# Side-chain choices in a minibinder against a DUF192 protein

Target, a DUF192 domain-containing protein from Bacillota: MKLINLDNGQVLAEKVHMANTFFKRLKGLMFSKNLPSDCALYIQPCRGIHTFFMRYSIDVLHLDSFGKVVAIEENVQPGRIGKVHPHTMEIIELPAGKIEKNQTKLGNTIQLSKKQM

Starting minibinder, 86 residues: PEEEEEEEELIDGAAAAFLALRDLARATGDTERVEAYLASLADSGEEARLVREIFREALAGDYPLEEVREIARELYREVKALEEQQ

Structure prediction before any mutation:
């Protein structure tokens, strides 16, 4: 599964890990050593983040139910909890700096797609 | 063996998260912020109510990690049962 910004054609991640159960969503990336540059964590449902027990900073995209970016948090440090955002339905966690590198903007539509060969 | 290891890692993660969130709620007095976050991870209203109830129980005491881990284990079983009904 890969993650694509439909507005600019950029591939945000080649490998997308899904947090699709309550306990996987709660654990997130806790205790992991790193988030590789081609990887993302897709958390659904989710309306906010925590970074307790993380070992590195991350970039965060907040998506509504249509995959539209409604909020952006860059370079979120470990040991934080964010507010629940009113329009957020899903969260994508990316390596720090990825949002700027891929020029991802508010209002962009992000699509999770099966890998093409 | 692999499935049990993954379950134990998830339960351990939840126990650690509950302790950190408990400490944050106590330090700030903003218990609703923590509960709203936890509820946002639930797939259903039933799951959300269960998670809030269990967290409030964990918040009410000064449980050590071993007891919080057992609370998380019980929650894991209940949540898994609810998610399998879907």
């Amino acid at each position: 599964m890969k993650l694509i910004n439909l507005d600019n054609g950029q591939v945000l991640a080649e490998k997308v890990h899904m947090a699709n159960t309550f306990f996987k969503r709660l654990k997130g990336l806790m205790f992991s050593k790193n988030l590789p540059s081609d990887c993302a964590l897709y958390i659904q449902p989710c309306r906010g983040i925590h970074t307790f027990f993380m070992r590195y900073s991350i970039d965060v995209l907040h998506l509504d139910s249509f995959g539209k970016v409604v909020a952006i948090e860059e370079n979120v440090q470990p040991g934080r909890i964010g507010k629940v955002h009113p329009h957020t339905m899903e969260i994508i966690e990316l390596p720090a700096g990825k949002i700027e590198k891929n020029q991802t903007k508010l209002g962009n539509t992000i699509q999770l797609s099966k890998k093409q060969m | 063996p692999e499935e049990e290891e993954e379950e134990e890692e998830l339960i351990d993660g939840a126990a650690a998260a509950f302790l950190a969130l408990r400490d944050l709620a106590r330090a700030t007095g903003d218990t609703e912020r923590v509960e709203a976050y936890l509820a946002s991870l639930a797939d259903s209203g039933e799951e959300a109510r269960l998670v809030r109830e269990i967290f409030r129980e964990a918040l009410a005491g000064d449980y050590p990690l071993e007891e919080v881990r057992e609370i998380a284990r019980e929650l894991y079983r209940e949540v898994k049962a609810l998610e399998e009904q879907q």

The target site has a helical part, presenting Phe22, Phe23 and Leu26 among the basic Lys24, Arg25 and Lys27, and a loop part that includes Met30, Pro45 to His50, Phe52, Phe53 and Ile81 to Val84. Binder helices 1 and 2 span both parts, while helices 3 and 4 gather around target Phe22 and Phe23. All structures and binding effects described here come from prediction rather than measurement.

Substitutions always refer to the binder, and target residues are identified as such. Each mutant is made from, and compared with, the best design so far, initially the starting design.

## 1. p.Ala17Thr + p.Tyr37Arg

Q: What's the verdict on p.Ala17Thr + p.Tyr37Arg?

A: Unfavourable, with far weaker predicted binding. Ala17 in helix 1 normally rests against target Leu26 and Met30, and Tyr37 in helix 2 covers target Gly48, Ile49, His50 and Ile81. The mutant cannot be placed reliably. Threonine's branch may crowd a tight spot, or charged arginine may be a poor substitute for a flat ring.

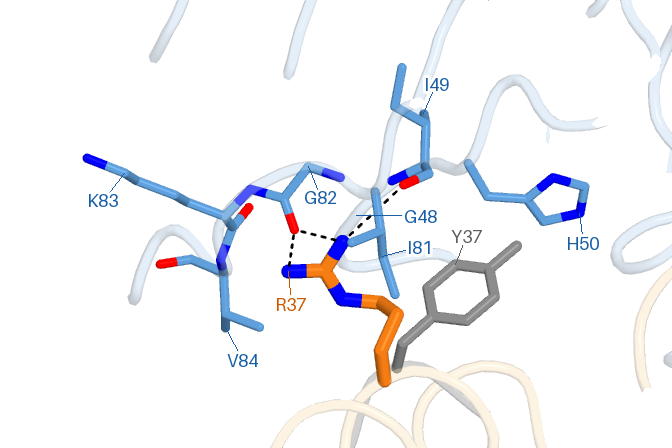
p.Tyr37Arg near target Gly48, Ile49, His50 and Ile81, with the old side chain gray, the new one orange and target residues blue. In every panel, a dashed line is a polar contact in that particular model; the discussion ignores those that don't recur across predictions.

## 2. p.Glu47Val + p.Val51Ala

Q: Does p.Glu47Val + p.Val51Ala weaken or strengthen binding to the target?

A: Neither; predicted binding is steady, and the starting design stays. In helix 3, Glu47 only grazes target Phe22 and Arg25, whereas valine settles against that phenylalanine. Position 51 still reaches the same ring as alanine, so a small hydrophobic gain may offset a small loss.

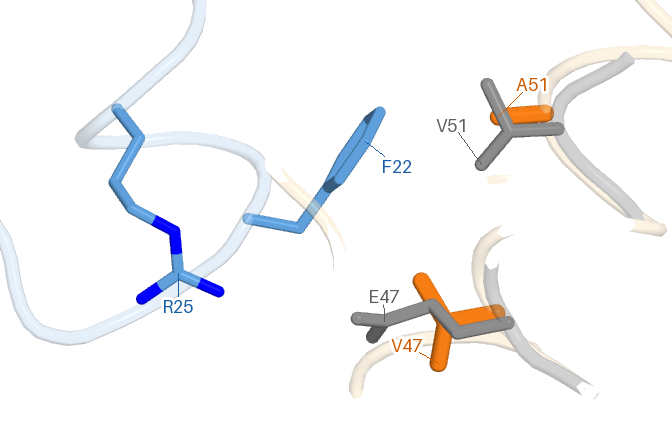
p.Glu47Val + p.Val51Ala beside target Phe22 and Arg25.

## 3. p.Tyr37Phe + p.Tyr76Asn

Q: Is the interaction with the target likely to be reinforced by p.Tyr37Phe + p.Tyr76Asn?

A: No, it is predicted to be severely undermined, and no dependable bound structure emerges. Tyr37 loses its hydroxyl beside target Gly48 to His50. Tyr76, which lies against target Phe23 from helix 4, becomes short and polar, plausibly a poor partner for that ring. Either substitution could be responsible.

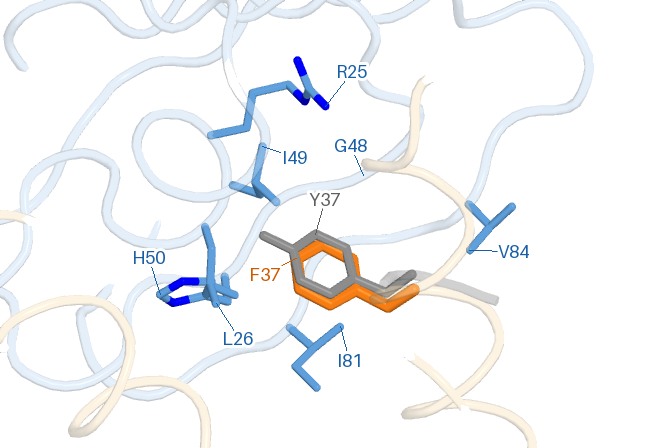
p.Tyr37Phe with target Leu26, Gly48, Ile49, His50 and Ile81.

## 4. p.Leu10Lys + p.Ala72Gly

Q: Claim: the p.Leu10Lys + p.Ala72Gly mutant and the best design so far bind about equally. True or false?

A: False; the mutant is predicted to bind far worse, with its placement uncertain. Leu10 in helix 1 nestles among target Phe23, Lys24 and Lys27, where another positive charge may be repelled. Ala72 only brushes target Phe23, but glycine could loosen helix 4.

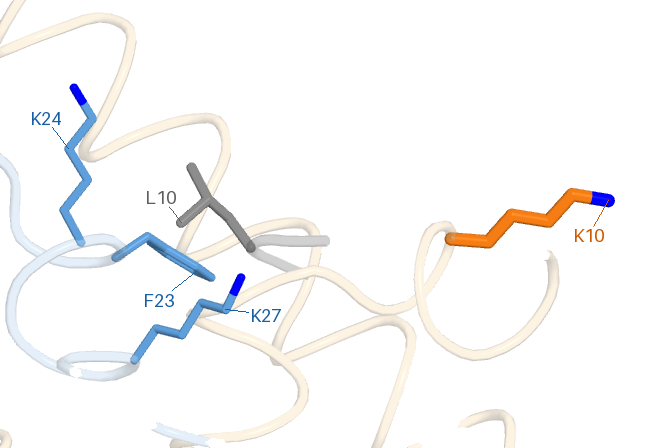
p.Leu10Lys, overlaid on the earlier design's pose, with target Phe23, Lys24 and Lys27.

## 5. p.Val51Met + p.Glu83Trp

Q: What's the verdict on p.Val51Met + p.Glu83Trp?

A: Unfavourable: computed binding falls sharply. Val51 originally contacts target Phe22, while Glu83 in helix 4 touches target Thr21 and hydrogen-bonds to the backbone of target Phe22. Tryptophan cannot accept that bond, and both replacements add bulk. Without a credible model of the complex, these remain possible causes.

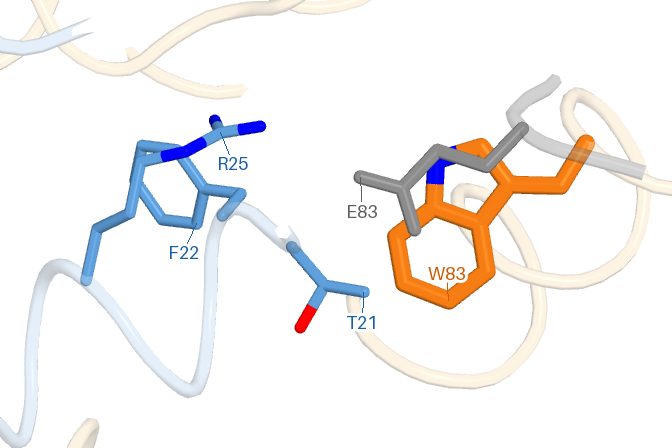
p.Glu83Trp beside target Thr21, Phe22 and Arg25.

## 6. p.Leu10Tyr + p.Leu75Met

Q: Does p.Leu10Tyr + p.Leu75Met weaken or strengthen binding?

A: It greatly weakens predicted binding, leaving no well-defined binding mode. The two leucines meet target Phe23 from helices 1 and 4. Tyrosine may be too large for the space beside target Lys24 and Lys27, though flexible methionine could also contribute.

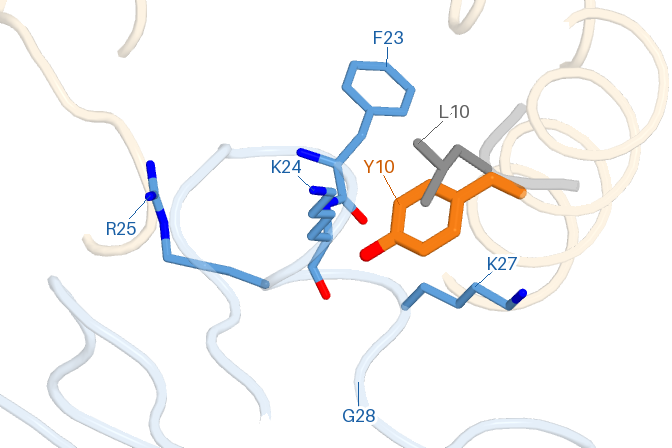
p.Leu10Tyr, superimposed on the earlier design's pose, near target Phe23, Lys24 and Lys27.

## 7. p.Leu10Gly + p.Tyr76Leu

Q: Is the interaction likely to be reinforced by p.Leu10Gly + p.Tyr76Leu?

A: No, it is expected to be badly undermined, and the bound arrangement is unresolved. Both original residues help enclose target Phe23. Glycine removes one side chain and leucine shrinks the other, probably leaving that ring less well covered.

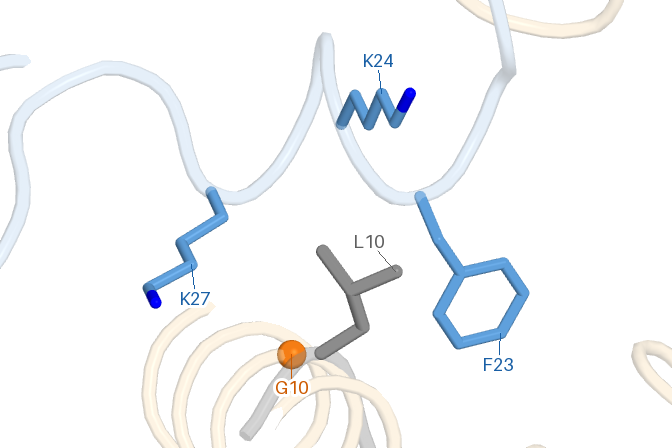
p.Leu10Gly, laid over the earlier design's pose, facing target Phe23, Lys24 and Lys27.

## 8. p.Glu9Arg + p.Leu41Val

Q: Claim: p.Glu9Arg + p.Leu41Val leaves binding about the same. True or false?

A: False; the mutant is predicted to bind worse. Reversing the charge of Glu9 in helix 1 removes its salt bridge to target Lys27. In helix 2, Val41 keeps leucine's contacts with target Phe22, Arg25 and Cys46, including a backbone hydrogen bond, but falls short of target Leu26. Both losses may matter.

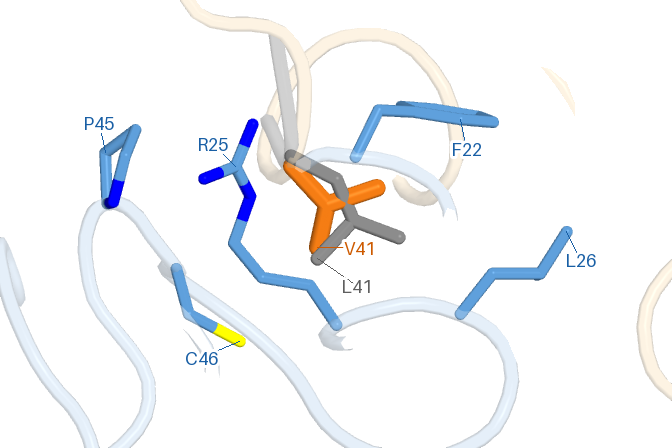
p.Leu41Val among target Phe22, Arg25, Leu26 and Cys46.

## 9. p.Ala14Leu + p.Ser40Met

Q: What's the verdict on p.Ala14Leu + p.Ser40Met?

A: Unfavourable, with much weaker modelled binding and no trustworthy placement. Ala14 in helix 1 abuts target Phe23, and Ser40 in helix 2 lies against target Arg47, hydrogen-bonding to its backbone. Methionine lacks serine's hydroxyl, and either larger side chain might push the partners apart.

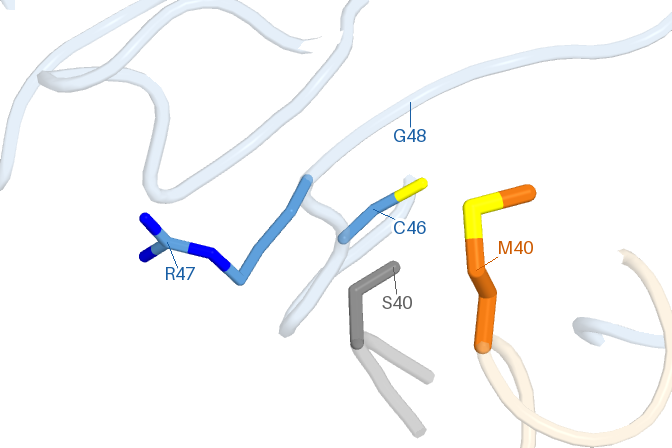
p.Ser40Met beside target Cys46, Arg47 and Gly48.

## 10. p.Gly13Ala + p.Ser40Gly

Q: Does p.Gly13Ala + p.Ser40Gly weaken or strengthen binding?

A: It strengthens predicted binding, and both substitutions are carried forward. Gly13 hardly reaches the target, whereas alanine's methyl meets target Lys27 and Met30 and may also steady helix 1. Gly40 gives up the hydrogen bond to target Arg47, perhaps letting helix 2 resettle: Arg33 gains a bond to the backbone of target Gly82, and Tyr37 trades target Ile81 for target Leu26. Neither substitution can be credited alone.

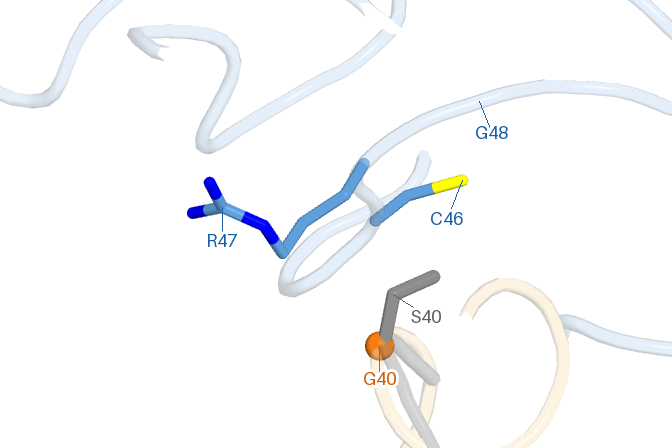
p.Ser40Gly beside target Cys46, Arg47 and Gly48.

## 11. p.Glu9Ile + p.Ala17Gly

Q: Is the interaction likely to be reinforced by p.Glu9Ile + p.Ala17Gly?

A: No, it is predicted to be undermined. Ile9 touches target Lys27 but cannot form glutamate's salt bridge. Gly17 loses alanine's fit against target Leu26 and Met30. New contacts, from Phe18 to target Leu26 and from Glu83 to target Arg25, apparently do not compensate.

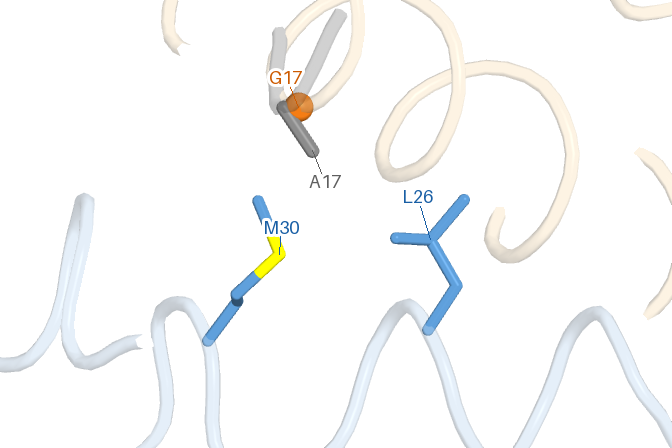
p.Ala17Gly opposite target Leu26 and Met30.

## 12. p.Ala17Phe + p.Leu75Phe

Q: Claim: the p.Ala17Phe + p.Leu75Phe mutant binds about as well as the best design so far. True or false?

A: False; its computed binding is worse. Both rings keep the old contacts, with Phe17 adding target His50 and Phe52, and Phe75 adding target Phe22. However, Leu24 loses target Ile81, Tyr37 loses target Leu26, and Arg33 loses its bond to target Gly82. The extra bulk may displace neighbours that already fit well.

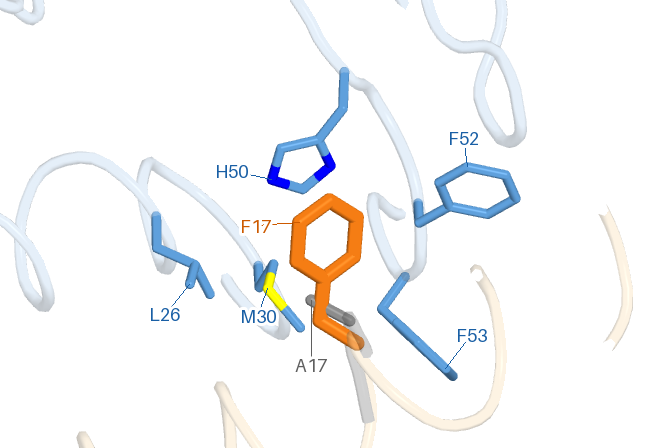
p.Ala17Phe among target Leu26, Met30, His50, Phe52 and Phe53.

## 13. p.Leu41Ile + p.Leu75Ile

Q: What's the verdict on p.Leu41Ile + p.Leu75Ile?

A: Neutral. Predicted binding is about unchanged, and the pair is not kept. Ile41 preserves all of leucine's contacts, including the one with target Leu26 that valine misses in mutant 8, and Ile75 still meets target Phe23. Both positions seem to tolerate different branching when size and hydrophobicity are conserved.

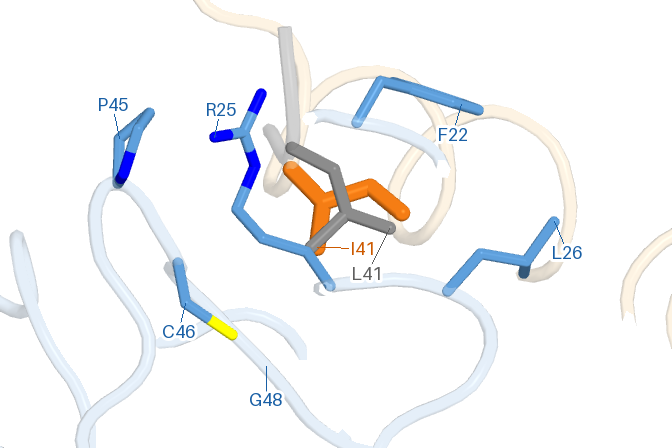
p.Leu41Ile among target Phe22, Arg25, Leu26 and Cys46.

## 14. p.Leu21Met + p.Leu24Trp

Q: Does p.Leu21Met + p.Leu24Trp weaken or strengthen binding?

A: It strengthens modelled binding, and both substitutions join the best design so far. In helix 1, Leu21 contacts only target Phe52, while the longer methionine also reaches target His50 and Ile81. Trp24 keeps leucine's partners, target Phe52 and Ile81, but offers a broader surface. Together they probably fill this hydrophobic loop patch more completely.

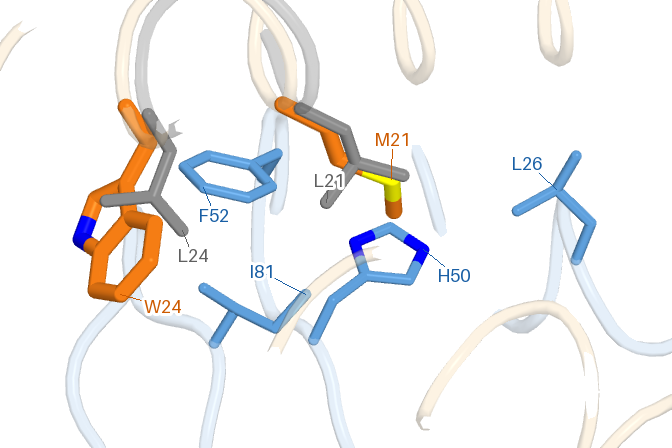
p.Leu21Met + p.Leu24Trp with target Leu26, His50, Phe52 and Ile81.

## 15. p.Tyr37Phe + p.Tyr76Ile

Q: Is the interaction likely to be reinforced by p.Tyr37Phe + p.Tyr76Ile?

A: No, it is expected to be undermined. Phe37 retains tyrosine's loop contacts and Ile76 still touches target Phe23. Yet target Phe22 loses both its contact with binder Val79 and its backbone bond to binder Glu83, suggesting that helix 4 shifts. As in mutant 3, both tyrosines change together, so their roles cannot be separated.

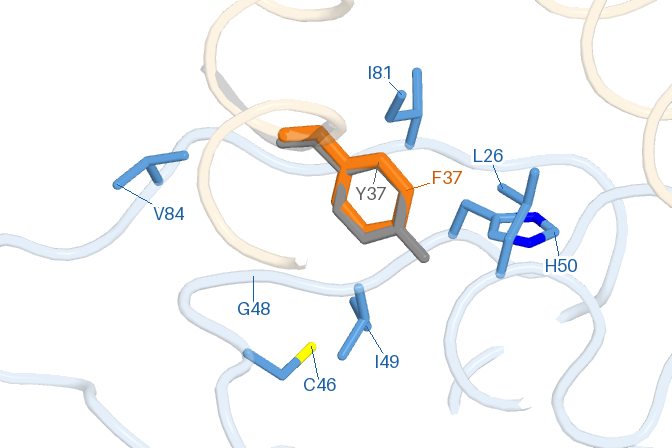
p.Tyr37Phe near target Gly48, Ile49, His50 and Ile81.

## 16. p.Ala20Tyr + p.Trp24Met

Q: Claim: the p.Ala20Tyr + p.Trp24Met mutant and the best design so far bind about equally. True or false?

A: False; the mutant is predicted to bind worse. Position 20 still meets target Phe52 and Phe53, and position 24 still meets target Phe52 and Ile81. Nearby, however, Ala17 loses target Leu26, and Met21 loses target His50 and Ile81. Tyrosine may prop helix 1 away from the surface, and removing tryptophan's ring may add to the cost.

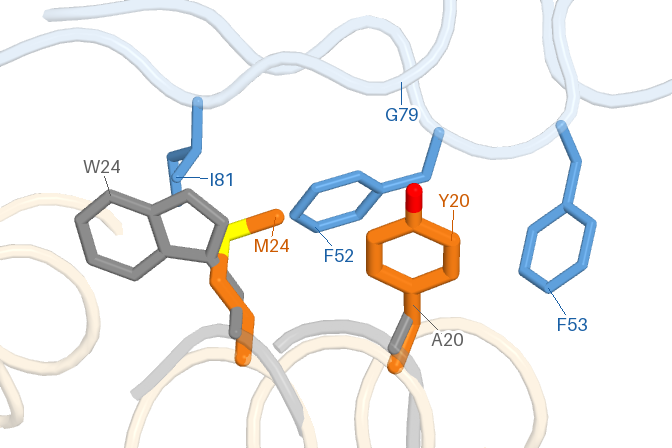
p.Ala20Tyr + p.Trp24Met beside target Phe52, Phe53 and Ile81.

## 17. p.Asp43Gly + p.Glu53Arg

Q: What's the verdict on p.Asp43Gly + p.Glu53Arg?

A: Neutral. Computed binding barely moves, so neither is adopted. Glycine removes the salt bridge from loop residue Asp43 to target Arg25, while position 53 in helix 3 has no lasting target contact either way. That bridge appears dispensable, and mutant 13 also loses it without evident cost.

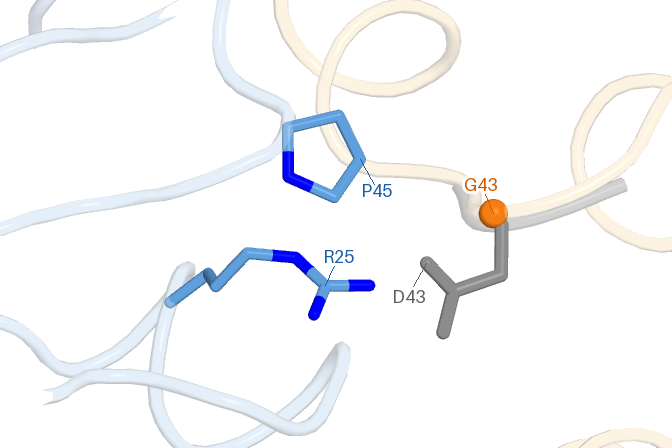
p.Asp43Gly near target Arg25 and Pro45.

## 18. p.Ala14Gly + p.Ala42Ser

Q: Does p.Ala14Gly + p.Ala42Ser weaken or strengthen binding?

A: Neither; predicted binding holds steady, and the pair is set aside. Gly14 keeps only a trace of alanine's contact with target Phe23. Loop position 42 skims target Phe22, Arg25 and Pro45 before and after. A new salt bridge from Glu47 to target Arg25 may balance the lost packing.

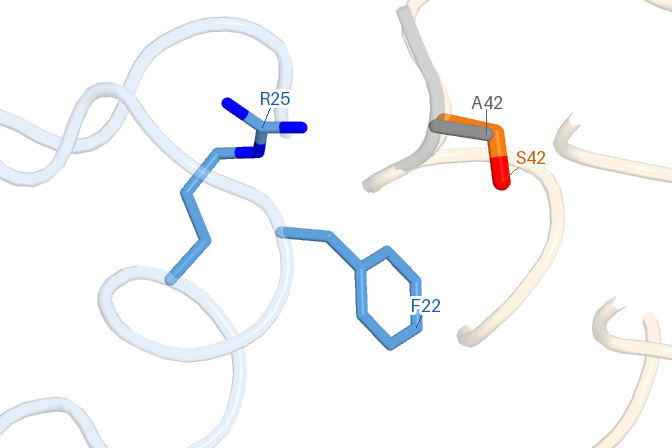
p.Ala42Ser near target Phe22 and Arg25.

## 19. p.Ala14Thr + p.Glu47Ile

Q: Is the interaction likely to be reinforced by p.Ala14Thr + p.Glu47Ile?

A: No, it is predicted to stay much as it is, and neither is retained. Thr14 keeps target Phe23 and adds target Leu26, which binder Phe18 stops touching. Ile47 loses glutamate's faint contacts with target Phe22 and Arg25. Packing seems to be redistributed with little net effect.

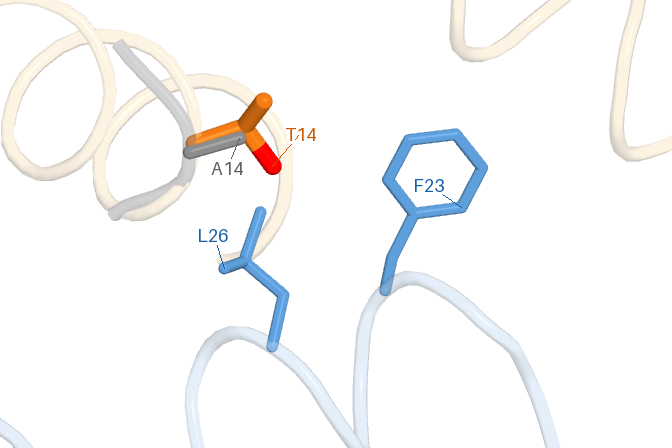
p.Ala14Thr beside target Phe23 and Leu26.

## The resulting design and what the target wants

The best design overall carries p.Gly13Ala + p.Leu21Met + p.Leu24Trp + p.Ser40Gly. It is predicted to bind far better than the starting design, through a confidently modelled interface.

Its sequence: PEEEEEEEELIDAAAAAFLAMRDWARATGDTERVEAYLAGLADSGEEARLVREIFREALAGDYPLEEVREIARELYREVKALEEQQ

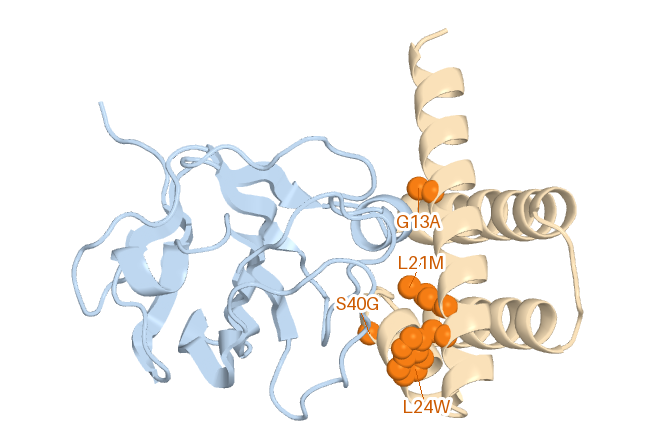
The final complex, with the target pale blue, the binder pale orange and side chains that differ from the start as orange spheres.

Because substitutions come in pairs, preferences at single positions are inferred. Around target Phe22, Phe23 and Leu26, the predictions favour a hydrophobic enclosure built on binder Leu10, Tyr76 and leucine or isoleucine at 41 and 75. At its rim they favour keeping Glu9 opposite target Lys27 and Glu83 at the backbone of target Phe22.

Over target His50, Phe52 and Ile81, they favour long or broad side chains: Met21 and Trp24 together, alongside Tyr37. Where the helices run close to the target, small residues do best, with alanine at 13, 17 and 20 and glycine at 40. Position 14 accepts glycine, alanine or threonine, and positions 42, 43, 47 and 53 appear permissive.

The predictions argue against bulk at 14, 17, 20 or 40, positive charge at 9 or 10, trimming the side chains at 10, 17, 41 or 76, and tryptophan at 83. Added contacts seem to help only when the neighbouring side chains can stay seated.